# Side-chain swaps in a minibinder against an antibiotic biosynthesis monooxygenase

The target was an antibiotic biosynthesis monooxygenase from Flavobacteriales.

Target sequence: MITMQYTFAVPEGQKDAFEESWARVTEIYLHYSNSGGSRLWFEKSTGLYVALALWPSREAYDSREEHIPADNPELEKWGKAMTDTGYTLVEKRELIDRINLWK

Starting binder: NKEEKEKEKEKEIKREFRSFKRAFSRLVRKLERAIERGADPDEIQSLINQLFNVIAEFLLDVKEILRQPN

Modelled complex:
């Protein structure tokens, strides 16, 4: 299992829109892919968002868009909404899961 | 060994580049269709911003691969 870490900078005043659009986009990926789930955090010290997305394998991650319909109207709607927040992806890390004690 | 790890990094970069080309090409086609049908400026700007995001993610993916120890 691997975890993809994303760090986002979001303009002031756009945080609610980012959280909603991120959640809707993520739900679509969860529906059409073999994702292990995702969670979004806000880091108070930096003012940045951090997301962790769990994948059963690198292959599952690589094929994450394979089964999403090419013109999915919900993904187009919420993908645009997320982009319109003006977020910046400032970091992306691949983590190899070792020990999981989360319930 | 060092040579084997460098070849593995090359394979990983090529994989990411194929994924990037697919996503980028899809967005370019959407942009062309939007321009053809006279979409409003906000829709055009949003597609352009999505193209920038695809590029940024690809560059971060490559950066992560190159950061891995040999």
């Amino acid at each position: 299992m691997i975890t993809m870490q994303y760090t986002f900078a979001v303009p002031e005043g756009q945080k609610d829109a980012f959280e909603e659009s991120w959640a809707r986009v993520t739900e679509i990926y969860l529906h059409y892919s073999n994702s292990g789930g995702s969670r979004l955090w806000f880091e108070k010290s930096t003012g940045l968002y951090v997301a962790l997305a769990l994948w059963p394998s690198r292959e599952a991650y690589d094929s994450r868009e394979e089964h999403i319909p090419a013109d999915n109207p919900e993904l187009e709607k919420w993908g645009k909404a997320m982009t319109d927040t003006g977020y910046t992806l400032v970091e992306k890390r691949e983590l190899i899961d070792r020990i999981n004690l989360w319930k | 060994n060092k040579e084997e790890k460098e070849k593995e990094k090359e394979k990983e970069i090529k994989r990411e580049f194929r994924s990037f080309k697919r996503a980028f090409s899809r967005l370019v086609r959407k942009l062309e269709r939007a321009i053809e049908r006279g979409a409003d400026p906000d829709e055009i700007q949003s597609l352009i911003n999505q193209l920038f995001n695809v590029i940024a993610e690809f560059l971060l993916d490559v950066k992560e691969i190159l950061r891995q120890p040999n």

Nothing was measured experimentally; all structures and binding effects are computational predictions.

1. The first mutant changed the binder's glutamate 16 to alanine, serine 46 to arginine and glutamate 57 to histidine, and was predicted to bind far worse. In the starting design, Glu16 and Glu57 formed salt bridges with the target's Arg58 and Lys92, respectively, and Ser46 hydrogen-bonded to its Asp84. The mutant could not be placed reliably on the target, and no single swap could be blamed. The starting design remained the baseline.

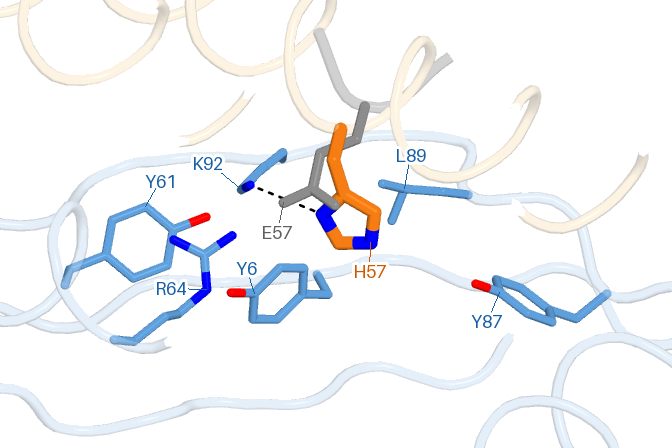
Glutamate 57 to histidine near the target's Leu89 and Lys92, with the old side chain in gray, the new one in orange and target residues in blue. In every panel, a dashed line is a polar contact in that particular model; the description keeps to bonds found in a majority of the models.

2. Swapping the binder's lysine 30 to asparagine ranked far higher and gave a new baseline. Lys30 had formed a salt bridge with the target's Glu76, whereas Asn30 simply rested against it. The binder shifted, pairing its Glu16 with the target's Arg64 and moving its Arg15 away from the like-charged target Arg58. The benefit may have come from this repositioning.

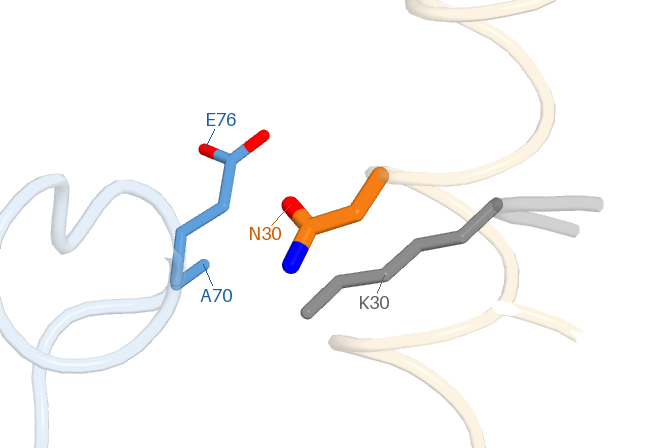
Lysine 30 to asparagine, with the target's Ala70 and Glu76.

3. With glutamine 50 changed to asparagine, the binder was predicted to bind worse, and the baseline stood. Gln50 had lain against the target's Gly79 and Thr83. Asn50 gained a hydrogen bond to Thr83 but lost Gly79, suggesting that reach mattered more than the added bond.

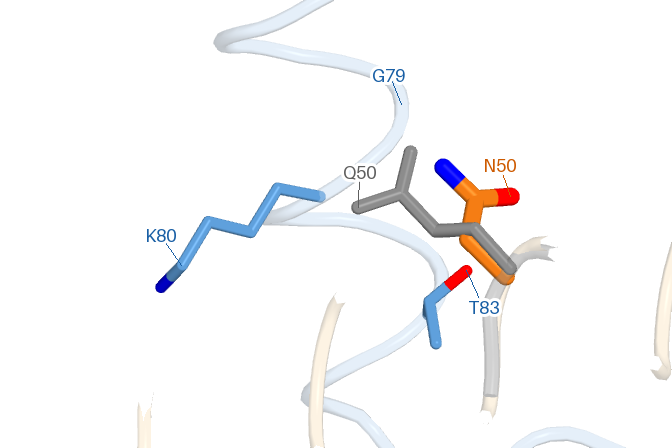
Glutamine 50 to asparagine, with the target's Gly79, Lys80 and Thr83.

4. Changing the binder's arginine 26 to isoleucine ranked lower and was dropped. Arg26 had hydrogen-bonded to the target's Tyr29, formed a salt bridge with Glu65 and touched Ala70 and Leu75. Isoleucine, shorter and nonpolar, kept only Ala70, so the missing polar contacts were a likely cost.

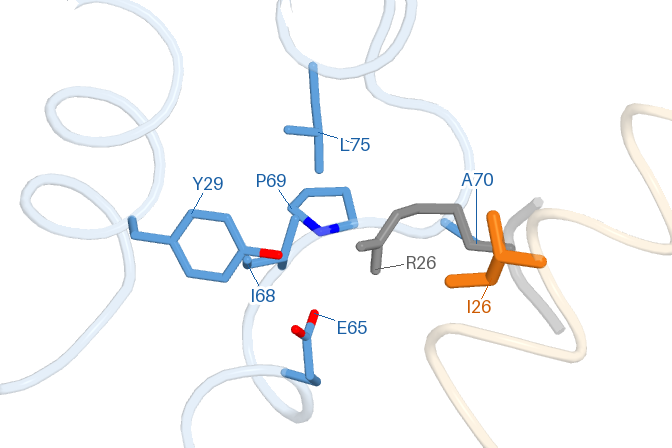
Arginine 26 to isoleucine, with the target's Tyr29, Glu65, Ala70 and Leu75.

5. A mutant combining glutamate 12 to lysine with arginine 26 to histidine was predicted to bind far worse and was discarded. At binder position 12, repulsion from the target's Glu94 became a salt bridge, but the lysine also lay against the positive target Arg58. His26 lost the arginine's contacts and only grazed the target's Glu76. Either swap could have contributed.

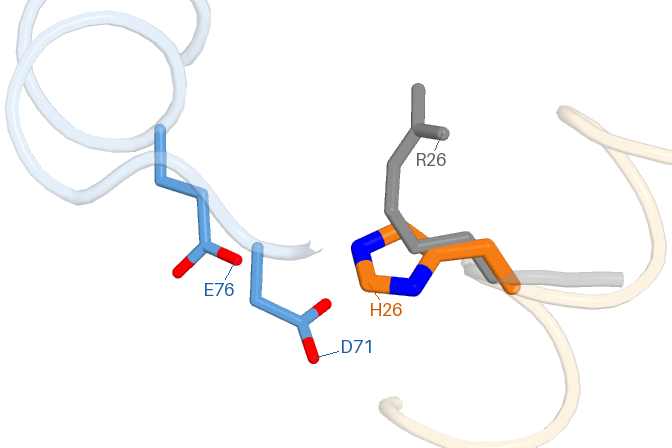
Arginine 26 to histidine near the target's Asp71 and Glu76, with the old binder overlaid on the new pose.

6. Replacing the binder's arginine 22 with isoleucine was predicted to be helpful, and this mutant became the baseline. Arg22, in the first helix, had hydrogen-bonded to the target backbone at Glu65, Glu66 and Ile68. Ile22 gave up those bonds but still lay against both glutamates, while the binder's Ser19 gained a bond to the backbone of target Asp62. A compact side chain may have let the helix settle better.

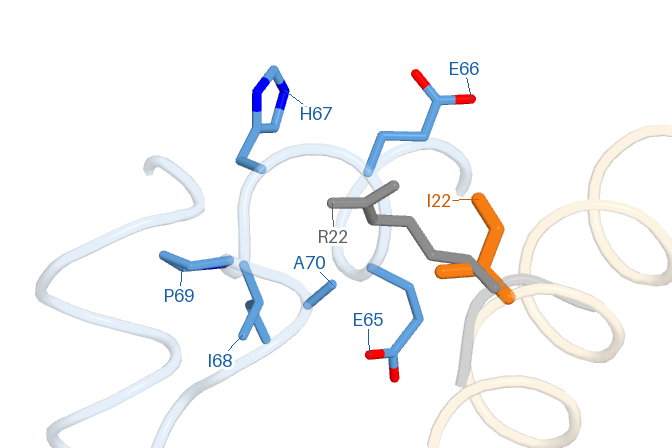
Arginine 22 to isoleucine, with the target's Glu65, Glu66 and Ile68.

7. The swap of serine 46 to asparagine was predicted to be harmless, though no improvement, and was not kept. Both binder residues touched the target's Lys80 and hydrogen-bonded to Asp84. Asparagine also reached Thr83 and the Lys80 backbone, but the binder's Asn53 lost its hydrogen bond to Thr83, perhaps cancelling the gain.

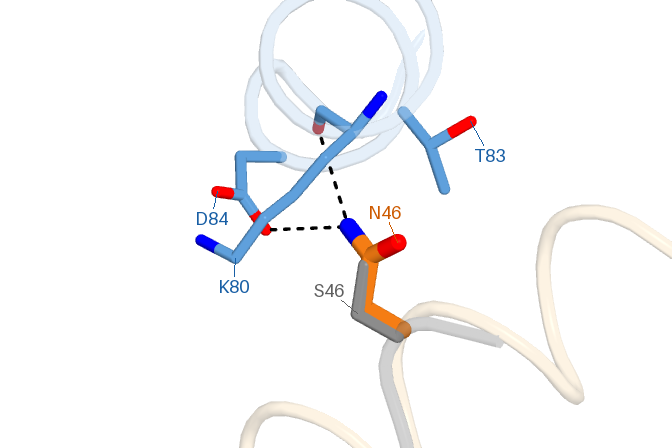
Serine 46 to asparagine, with the target's Lys80, Thr83 and Asp84.

8. Changing the binder's alanine 23 to valine ranked about the same, leaving the baseline in place. Both side chains sat against the target's Glu65, so the extra bulk found no new partner.

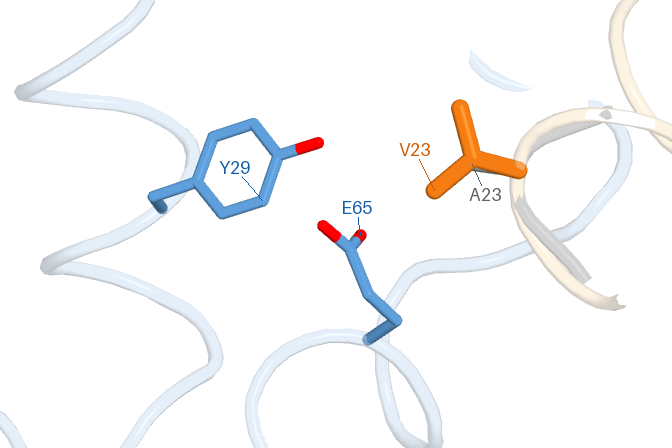
Alanine 23 to valine, with the target's Tyr29 and Glu65.

9. The mutant with glutamine 50 changed to lysine ranked far lower and was set aside. The binder's Gln50 had been touching the target's Lys80 and Thr83; Lys50 touched Gly79 and Thr83, and the binder's Asn53 lost its hold on target Thr83 and Tyr87. A positive charge near Lys80 may have been unwelcome. Together with mutant 3, this suggested a preference for a long, neutral side chain.

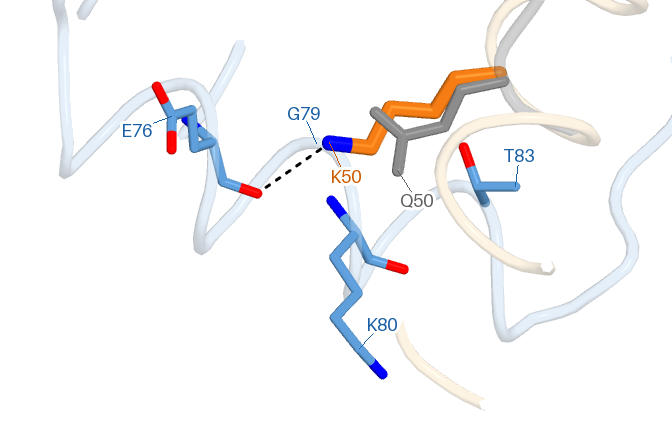
Glutamine 50 to lysine, with the target's Gly79, Lys80 and Thr83.

10. Together, glutamate 16 to phenylalanine, arginine 18 to proline and arginine 29 to asparagine left predicted binding about unchanged, and none was kept. These binder positions lost their salt bridges to the target's Arg64, Glu66 and Asp71, respectively. Phe16 instead leaned on the target's Arg58 and Tyr61, and the binder's Glu12 paired with Arg58, which may have compensated.

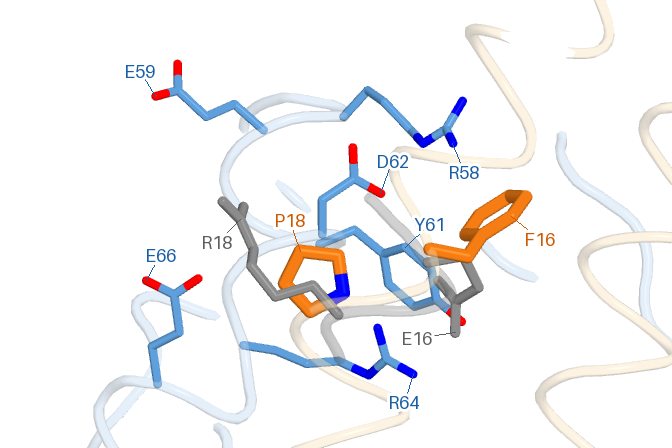
Glutamate 16 to phenylalanine and arginine 18 to proline, with the target's Arg58, Tyr61, Arg64 and Glu66.

11. Swapping the binder's arginine 26 to methionine was predicted to be very harmful, so arginine stayed. Met26 lost the salt bridge to the target's Glu65 and the contact with Leu75, merely brushing Pro69 and Ala70. Methionine is long and flexible, so length alone was apparently insufficient. Every replacement tried here lacked arginine's charged tip.

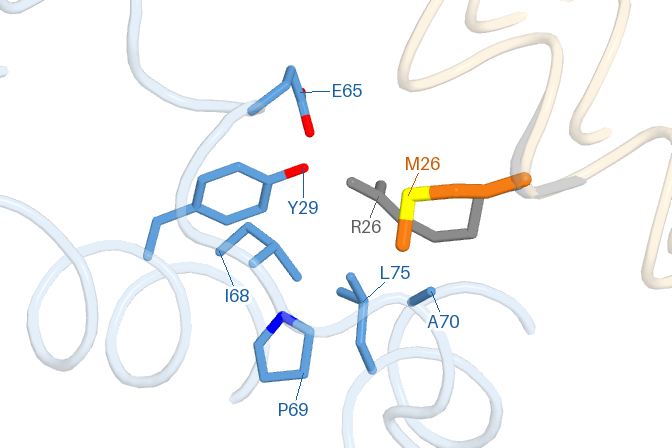
Arginine 26 to methionine, with the target's Glu65, Pro69, Ala70 and Leu75.

12. A mutant carrying aspartate 61 to threonine and lysine 63 to leucine ranked level with the baseline and did not replace it. The binder's Asp61 had formed salt bridges with the target's Arg64 and Lys92 and a hydrogen bond with Tyr61. Thr61 held only Lys92, now through a hydrogen bond, but the binder's Glu16 gained a possibly compensating salt bridge to that lysine. Neither residue at binder position 63 touched the target consistently.

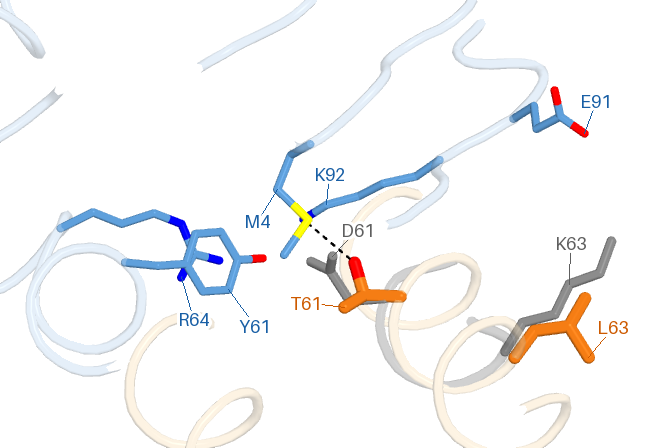
Aspartate 61 to threonine and lysine 63 to leucine, with the target's Tyr61, Arg64, Glu91 and Lys92.

13. Changing asparagine 30 to glutamine along with glutamate 64 to aspartate was predicted to bind better, and both swaps entered the baseline. Binder position 30 still touched the target's Glu76, and position 64 still lay against its Arg93 and hydrogen-bonded to the Glu94 backbone. These unchanged contacts did not explain the gain, and neither swap was tested alone.

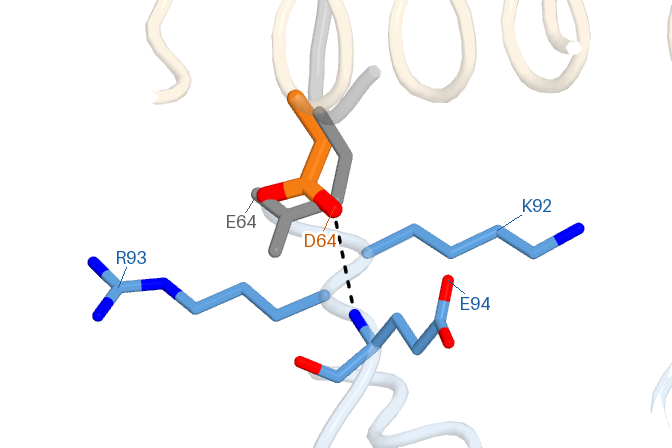
Glutamate 64 to aspartate, with the target's Lys92, Arg93 and Glu94.

14. On its own, arginine 29 to asparagine ranked lower and was not adopted. The binder's Arg29 had only skimmed the target's Ala70, and Asn29 made no lasting contact, so direct contacts explained little. Losing positive charge near the target's Asp71 may have mattered, with the companion swaps masking that cost in mutant 10.

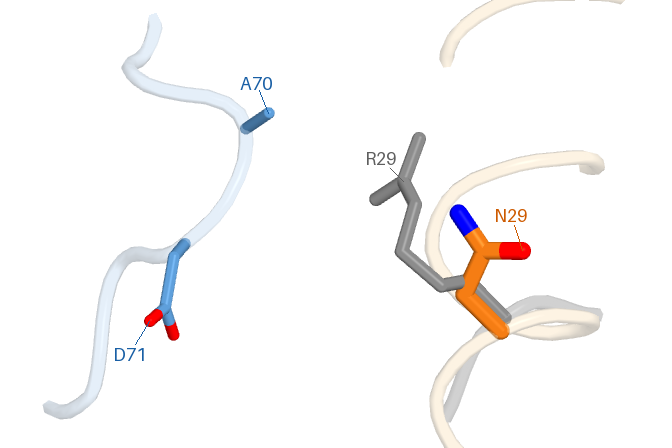
Arginine 29 to asparagine, with the target's Ala70 and Asp71.

15. Serine 19 to alanine, serine 46 to asparagine and asparagine 49 to glutamine together ranked higher and became the baseline. The binder's Ala19 gave up serine's hydrogen bonds to the target's Arg64 and Asp62 backbone. Asn46 repeated its contacts from mutant 7, and the longer Gln49 turned a glancing contact with target Thr83 into a firm one. Since Asn46 alone had been neutral, the gain probably involved the other swaps or the combination.

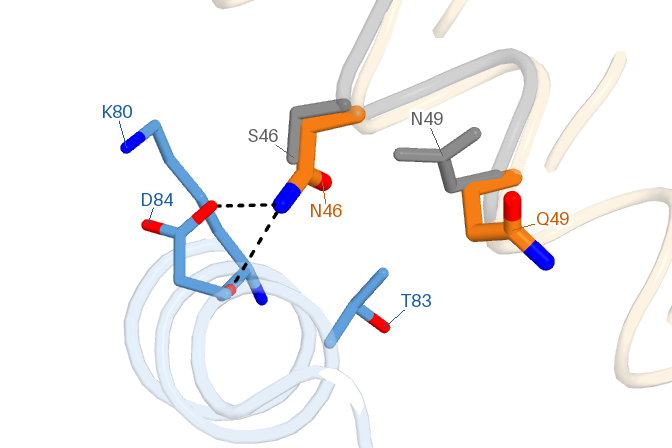
Serine 46 to asparagine and asparagine 49 to glutamine, with the target's Lys80, Thr83 and Asp84.

16. Changing the binder's asparagine 46 to aspartate was predicted to be harmful, and the baseline held. Asn46 had hydrogen-bonded to the target's Asp84 and Lys80 backbone and touched Thr83. Asp46 lost these contacts and put a negative charge beside Asp84. The two side chains are similar in shape, so repulsion and the missing hydrogen-bond donor were the likely causes.

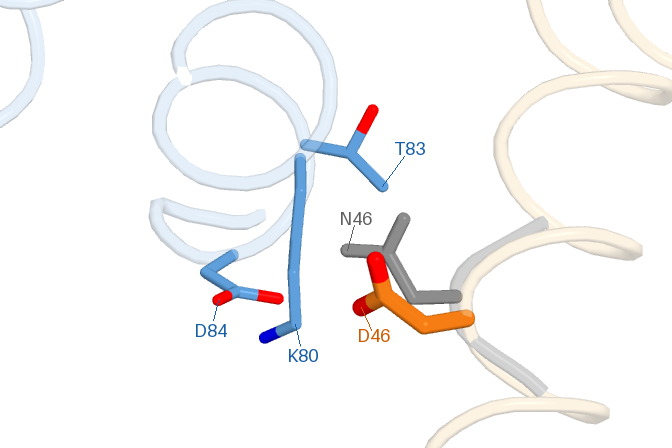
Asparagine 46 to aspartate, with the target's Lys80, Thr83 and Asp84.

The best design overall was mutant 15, which ranked far higher than the start and had a confidently predicted interface. Its accumulated changes were Ala19, Ile22, Gln30, Asn46, Gln49 and Asp64.

Final binder: NKEEKEKEKEKEIKREFRAFKIAFSRLVRQLERAIERGADPDEIQNLIQQLFNVIAEFLLDVKDILRQPN

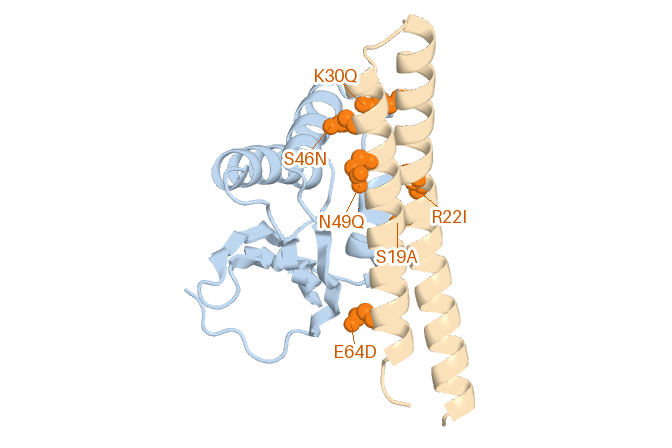
The final complex, with the target in pale blue, the binder in pale orange and side chains that differ from the start as orange spheres.

On the binder's first helix, the predictions favored arginine at 26, reaching the target's Tyr29 and Glu65, and retaining arginine at 29. They preferred isoleucine at 22 against the target's Glu65 and Glu66, and a neutral amide at 30 beside its Glu76. On the second helix, they favored glutamine at 50 against target Thr83 and a neutral hydrogen-bond donor at 46 facing target Asp84. The binder's Glu57, Leu60, Asp61 and Asp64 covered the target strand from Leu89 to Glu94, supplying nonpolar contact and negative charge, although none was tested singly. The choices to avoid, according to the predictions, were replacing the binder's Arg26, shortening its Gln50, and placing lysine at 30 or 50 or aspartate at 46.